A phenylalanine in a loop, flanked by a leucine and a proline, is the most distinctive residue of this site on a PilZ domain-containing protein from Aeromonas. Nearby lie strand residues, a lysine and a run of glycines. All structures here were modelled, and every verdict on binding is a prediction drawn from those models, with nothing measured.

Target sequence: MESQTIHSSFTSRKERVDSVFPIGYDSRRHRRFTLAGGGYTVMCEYNGRLLDCIRPMLQVIVRDISIGGAGLLSKKNLAAGRHLLIPSPHTSTLVKARVVYCANDQLFPTLFRIGVKWCQYPSSQLFYEWEMYITKQEKSHFHEQHSQLIAAHL

Starting binder, a 73-residue helical minibinder: SIEEKKIANELQVNQPDKEMQQLLLDNLELYLKRRQEQIKTSKYPKEDQAELDIKRKLFKKAKKIVAIQQALQ

Folding the sequences together gives this model.
Amino acid sequence: MESQTIHSSFTSRKERVDSVFPIGYDSRRHRRFTLAGGGYTVMCEYNGRLLDCIRPMLQVIVRDISIGGAGLLSKKNLAAGRHLLIPSPHTSTLVKARVVYCANDQLFPTLFRIGVKWCQYPSSQLFYEWEMYITKQEKSHFHEQHSQLIAAHL
Amino acid sequence: SIEEKKIANELQVNQPDKEMQQLLLDNLELYLKRRQEQIKTSKYPKEDQAELDIKRKLFKKAKKIVAIQQALQ
């Protein structure tokens, strides 16, 4: 029994087969930083129609943030591929993000967990606006990530 | 009380509108009921119950914080 288990784990790996991943999806992920207090609430714009239409607004809770994207909690289901404009917490800079997945949340099953990817990487300054909302346990890692962004920025 | 205020700050229910606050609380209550049922078939029921009891205490405090916030609105 032990020898079969060892052989299974040794051979089971999955050689990641990325053959069917959606276009633009990156299976390698940046470290996600959890926001304190259950997250940060913002009002997003969630469609790109700017002509004669009222732009729909959607309240979301940002639960985690990374250099590549964010995890949101929402009352509304949003299809993958939709875009959101998410205001940054201090300057209210609208950051464009694309929905990568949407599913019912495990902890809040009547709400939707939405994963988004930033359409372009945020500047170090824009990323740092989230610092005061990061949980205490993760602040040192957040500061390390921020320093790496500064060093890599031009 | 001072202790409840300190714990409220640590739990920090962010400031969504009243309807979202209530949805979050309702879903947390449902979660606690579901976890309580899952303990009946858990591999580690004593440990799982201890964790759930802690979460129940946190939930009760979150309800108080939300009620206070809504009364101030």

At the start, the binder's helix 2 made most of the contact, lying against the target's Lys75 and its loop from Leu107 to Leu111, which includes that phenylalanine, Phe108. Each mutant was made from the best design so far, the incumbent, and compared with it.

## Mutant L23I

When L23I was introduced into the starting design, predicted binding improved. In helix 2, isoleucine rested against the target's Lys75 and Leu111, just as leucine had. Its earlier branch point may have fitted that greasy surface more snugly, though the unchanged contacts did not show why. This mutant became the incumbent.

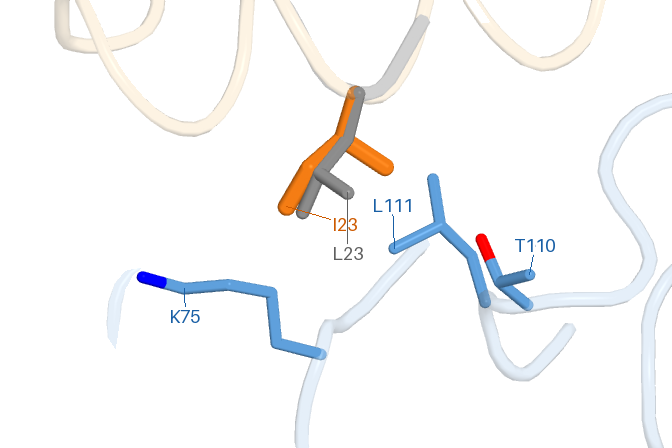
L23I beside target Lys75, Thr110 and Leu111, with the old binder laid onto the new pose, the old side chain gray, the new one orange and target residues blue. Dashes in these pictures mark polar contacts in a single prediction; the discussion ignores those that don't recur across predictions.

## Mutant L24I

Grafting L24I onto the incumbent loosened its predicted grip. This helix 2 position still met the target's His7 and Phe108, and binder Asp17 gained a salt bridge to target Lys75. However, binder Asn27 stopped packing against target Thr110 and lost the hydrogen bond to its backbone. Branching close to the main chain may have nudged the helix, disturbing a residue one turn away. Leu24 stayed.

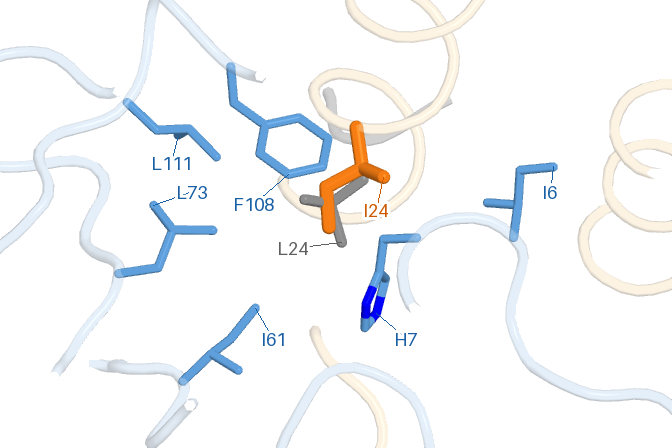
L24I with target residues including His7, Phe108 and Leu111.

## Mutant L32I, F59W

For binding, L32I with F59W was predicted to be detrimental. The binder's Leu32 in helix 2 had leaned on the target's Phe10, which Phe59 in helix 3 had only grazed. Neither replacement kept a steady contact. The pose shifted, and binder Leu28 lost target Phe10 and Phe108, while binder Leu24 picked up target Leu111. The lost aromatic packing probably mattered, but neither mutation could be blamed alone, and both were dropped.

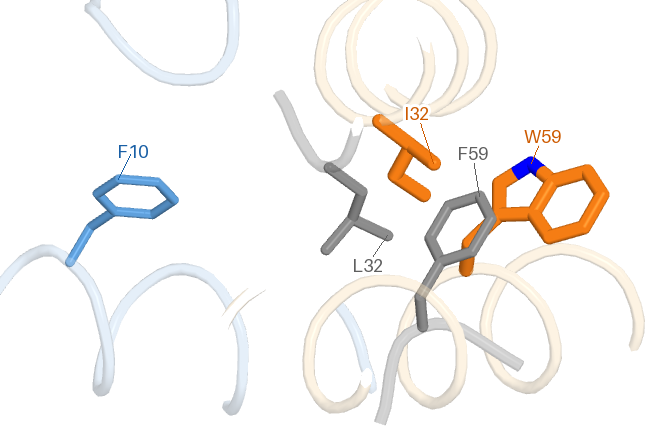
L32I and F59W with target Phe10.

## Mutant A8I, Q70R

Versus the incumbent, the A8I, Q70R mutant was predicted to be a far weaker binder. Neither Ala8 in helix 1 nor Gln70 in helix 3 had been in steady contact with the target, yet the mutant could not be placed reliably. The earlier contacts offered no explanation, and the pair was discarded.

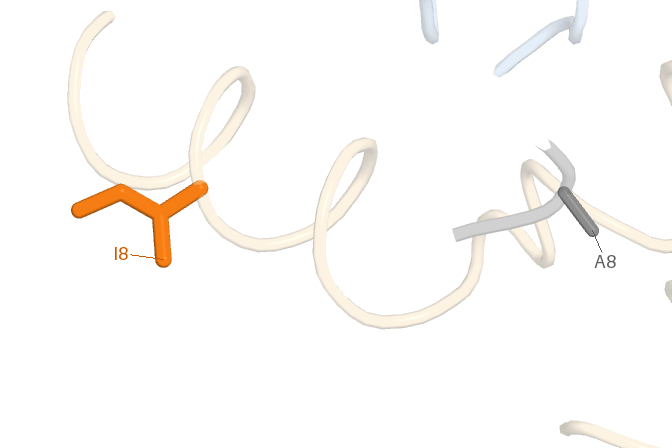
A8I laid onto the earlier design's pose, with no target residue close enough to be drawn.

## Mutant Q15K

When Q15K was introduced, predicted binding held about steady. In the loop after helix 1, lysine brushed the target's Thr41 and Gln59 as lightly as glutamine had. The pose moved, and binder Leu28 lost contact with target Ile6. One long polar side chain seemed about as useful here as another, and the incumbent stood.

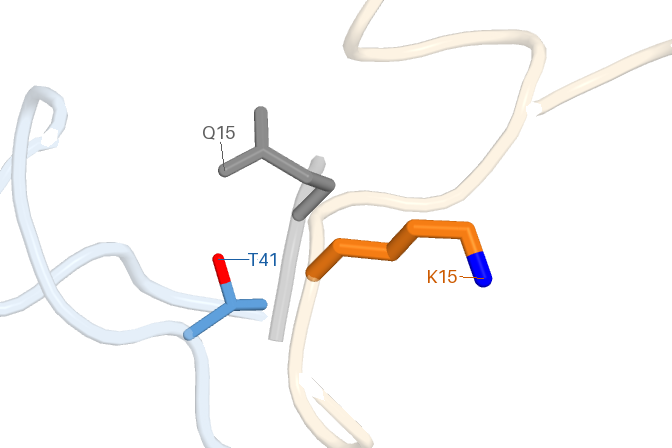
Q15K next to target Thr41.

## Mutant K5F, Q15V

Grafting K5F and Q15V onto the incumbent greatly improved its predicted grip. In helix 1, Phe5 just reached the target's Leu107, whereas Lys5 had lacked a steady partner. In the loop, Val15 lightly touched target Thr41 and Ile61, where glutamine had grazed Thr41 and Gln59.

The larger change was a shift in pose that brought helix 1 against the target: binder Ala8 met Phe108, Glu10 met Gly37 and Leu11 met Gly38. In exchange, binder Asn14 gave up packing on target Tyr40 and a backbone hydrogen bond with Thr41, and binder Asp17 lost its backbone hydrogen bond to target Gln59. The gain probably came from the reseated helix, although the mutations' separate roles were unresolved. Both passed into the new incumbent.

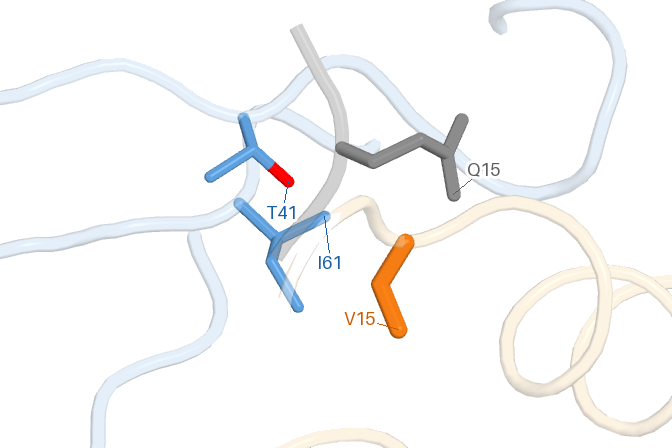
Q15V with target Thr41 and Ile61.

## Mutant E10H

For predicted binding, E10H was strongly detrimental. The binder's Glu10 in helix 1 had lain against the target's Gly37, and with histidine no dependable pose emerged. Glycine lets a neighbor approach the backbone closely, which may have suited a flexible glutamate better than a rigid ring. Glu10 was retained.

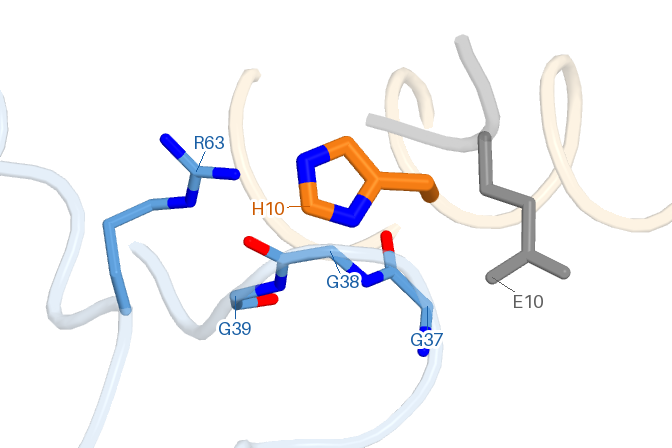
E10H laid onto the earlier pose, near target Gly37, Gly38, Gly39 and Arg63.

## Mutant E19D

Versus the incumbent, E19D was expected to bind far more weakly. Glu19 in helix 2 had formed a salt bridge with the target's Lys75, while the mutant had no trustworthy placement. Aspartate keeps the charge but is shorter and less favorable in a helix. The old contact alone did not establish why the penalty was so large, and the mutation was dropped.

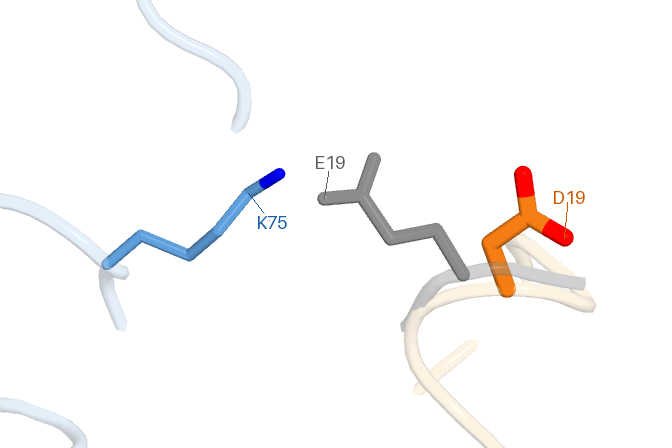
E19D laid onto the earlier pose, with target Lys75.

## Mutant Y31W

When Y31W was introduced, predicted binding declined sharply. Tyr31 in helix 2 had packed against the target's Leu107, and tryptophan kept that contact while adding target Phe10. But the pose shifted, and the binder's Ala8, Glu10 and Leu11 lost their hold on target Phe108, Gly37 and Gly38, respectively. The larger ring apparently won a local contact at the cost of seating helix 1. Tyr31 stayed.

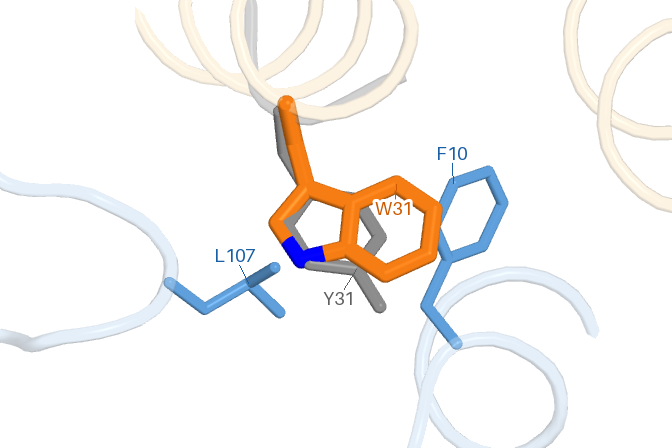
Y31W with target Phe10 and Leu107, the old binder laid onto the new pose.

## Mutant I7N, E19L

Grafting I7N and E19L onto the incumbent greatly loosened its predicted grip. Ile7 in helix 1 had rested on the target's Thr34, and Glu19 had paired with target Lys75. The mutant yielded no reliable pose. Polar asparagine may have been a poor substitute for a hydrocarbon contact, but its effect could not be separated from that of Leu19. Neither was kept.

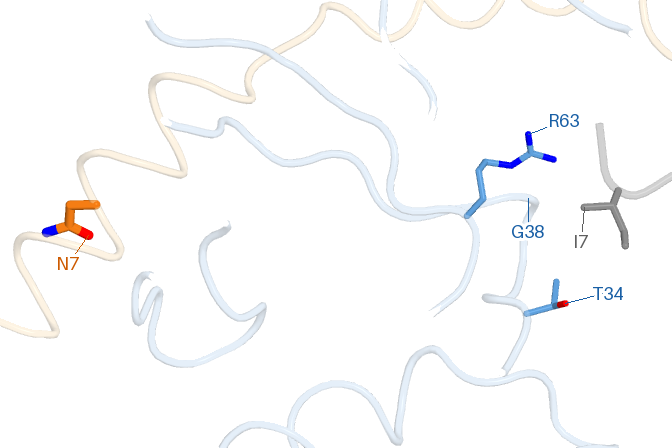
I7N laid onto the earlier pose, near target Thr34, Gly38 and Arg63.

## Mutant Q12L

For binding, Q12L was predicted to be beneficial. Neither glutamine nor leucine at this helix 1 position touched the target steadily, so contacts did not account for the gain. Leucine may have steadied the helix or its packing within the binder. This mutant became the incumbent.

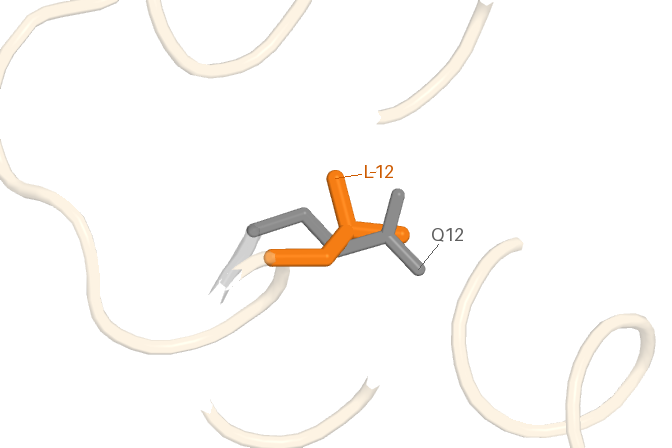
Q12L, with no target residue near enough to be drawn.

## Mutant I7L

Versus the incumbent, I7L was predicted to be about as good a binder. Leucine preserved the helix 1 contact with the target's Thr34 and also reached Gly38, while binder Glu10 gained a hydrogen bond to the backbone of target Gly37. These additions brought no clear advantage, suggesting that either aliphatic shape served. Ile7 remained.

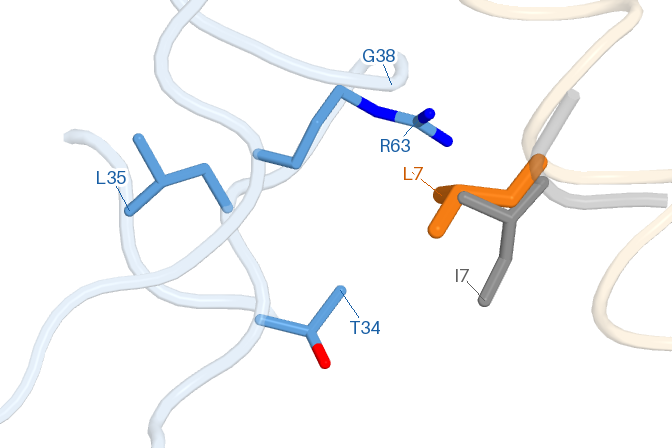
I7L with target Thr34, Leu35, Gly38 and Arg63.

## Mutant E19V

When E19V was introduced, predicted binding was essentially unchanged. Valine gave up the salt bridge to the target's Lys75 and found no steady partner, while binder Glu10 gained a hydrogen bond to the backbone of target Gly37. The bridge thus appeared dispensable, at least with Leu12 present, making its loss a doubtful explanation for the earlier results with aspartate and leucine. Glu19 was kept.

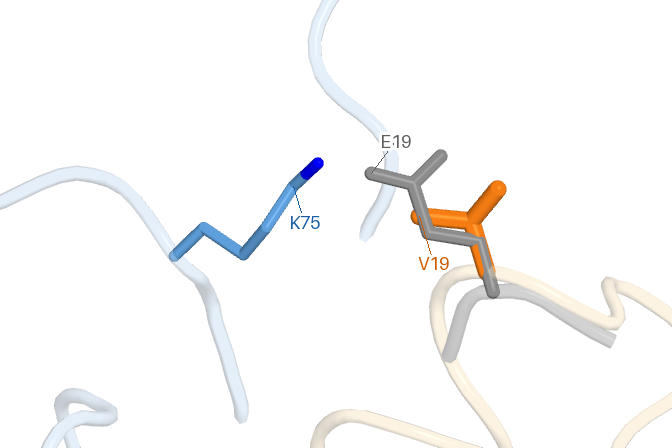
E19V with target Lys75.

## Mutant N27Y

Grafting N27Y onto the incumbent severely weakened its predicted grip. Asn27 in helix 2 had nestled against the target's Phe108, Pro109 and Thr110, hydrogen bonding to both the backbone and the side chain of Thr110. With tyrosine, the complex could not be modelled with confidence. A compact amide can donate and accept hydrogen bonds at close range, a geometry the long ring probably could not reproduce. Asn27 stayed.

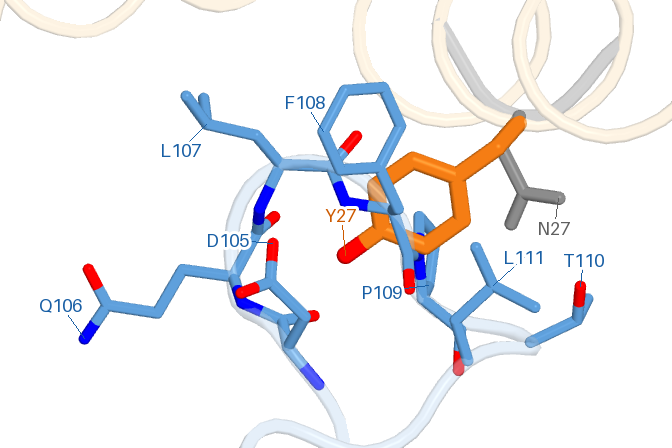
N27Y laid onto the earlier pose, beside the target stretch from Asp105 to Leu111.

## Mutant N27L, L30M

For predicted binding, N27L with L30M was highly detrimental. The binder's Asn27 had been bonded to target Thr110, and Leu30, a turn further along helix 2, had covered target Pro109. No credible pose was found for the mutant. Leucine is close to asparagine in size but its side chain cannot hydrogen bond, so the result was consistent with a need for the amide, although Met30 may have contributed. Both mutations were dropped.

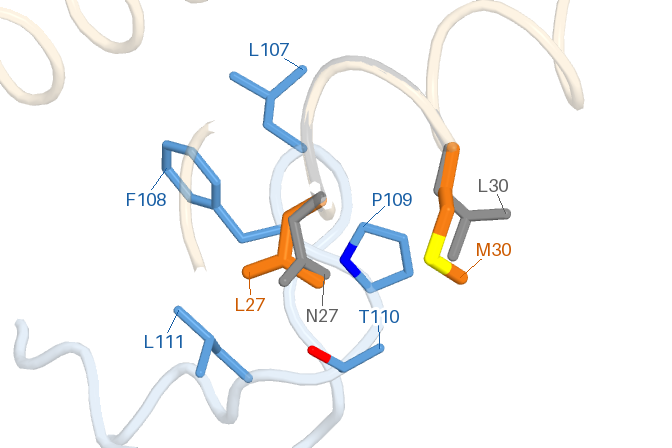
N27L and L30M laid onto the earlier pose, with target Leu107 through Leu111.

## Mutant M20Y

Versus the incumbent, M20Y was probably the weaker binder in the models. Met20 in helix 2 had packed against the target's Ile61 and Lys75. Tyrosine kept those, added target Gln59 and Leu111, and hydrogen bonded to the backbone of target Leu73. The added contacts did not explain the decline; perhaps flexible methionine fitted this space with less strain. Met20 was retained.

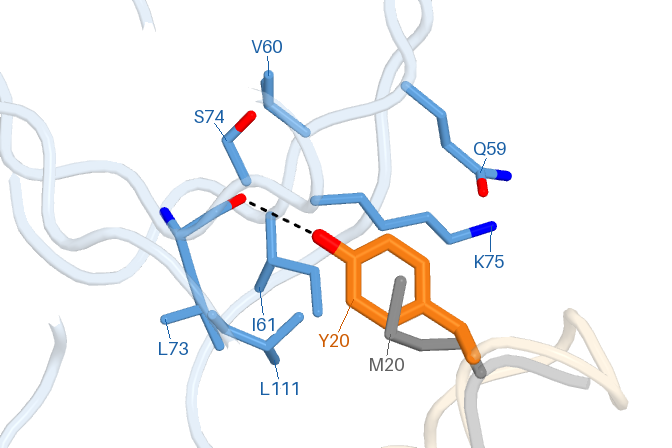
M20Y among target residues including Gln59, Ile61, Leu73, Lys75 and Leu111.

## Mutant A8G

When A8G was introduced, predicted binding stayed roughly level. Ala8 in helix 1 had pressed on the target's Phe108, whereas glycine only skimmed Leu107 and Phe108. The methyl group apparently contributed little, and the incumbent was unchanged.

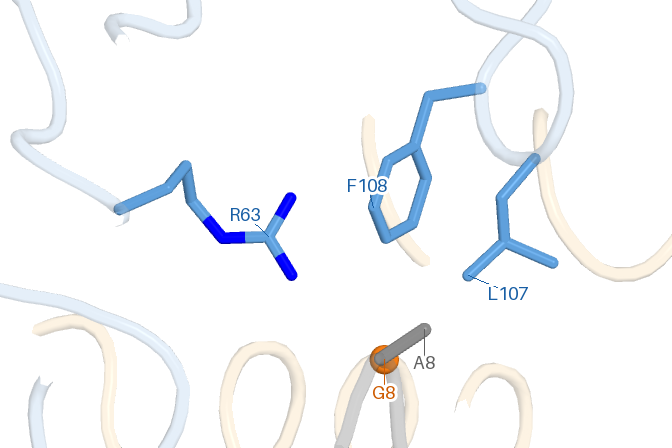
A8G with target Arg63, Leu107 and Phe108.

## The final design

The best design overall carried K5F, Q12L, Q15V and L23I. It had a confidently modelled interface and was predicted to bind far better than the start.

Final sequence: SIEEFKIANELLVNVPDKEMQQILLDNLELYLKRRQEQIKTSKYPKEDQAELDIKRKLFKKAKKIVAIQQALQ

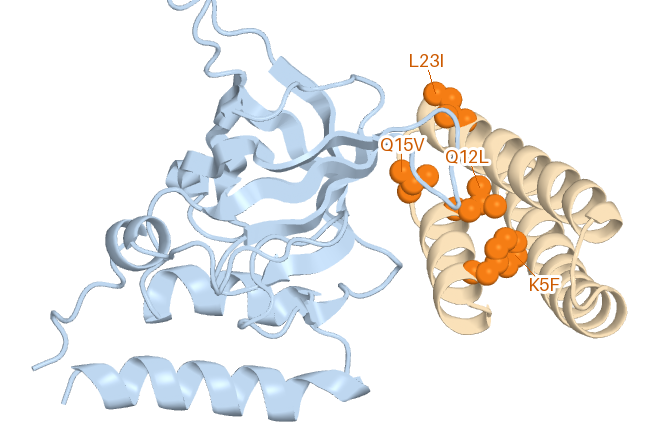
The whole final complex, with the target pale blue, the binder pale orange and side chains that differ from the start as orange spheres.

## What the target wants

The predictions favored a binder that held the target's Gln106 to Leu111 loop with helix 2 while seating helix 1 against Gly37 and Gly38. The binder's Asn27 supplied a compact amide for target Thr110. Around it, binder Leu24 and Leu28 covered Phe108, Ile23 met Leu111, Leu30 met Pro109, Tyr31 met Gln106 and Leu107, and flexible Met20 lay on Ile61 and Lys75.

On helix 1, the models favored an aliphatic residue at position 7, a small one at 8 and glutamate over histidine at 10. Binder Leu11 packed against target Gly38, Ile61, Arg63 and Phe108, and its backbone joined binder Asn14 in hydrogen bonding to Gly37. Leu12 and the Phe5, Val15 pair helped despite little or no direct contact, while position 19 accepted glutamate or valine.

The predictions argued against replacing the binder's Asn27, against isoleucine at 24 or aspartate at 19, and against new or larger rings at 10, 20 and 31, even where a ring added contacts.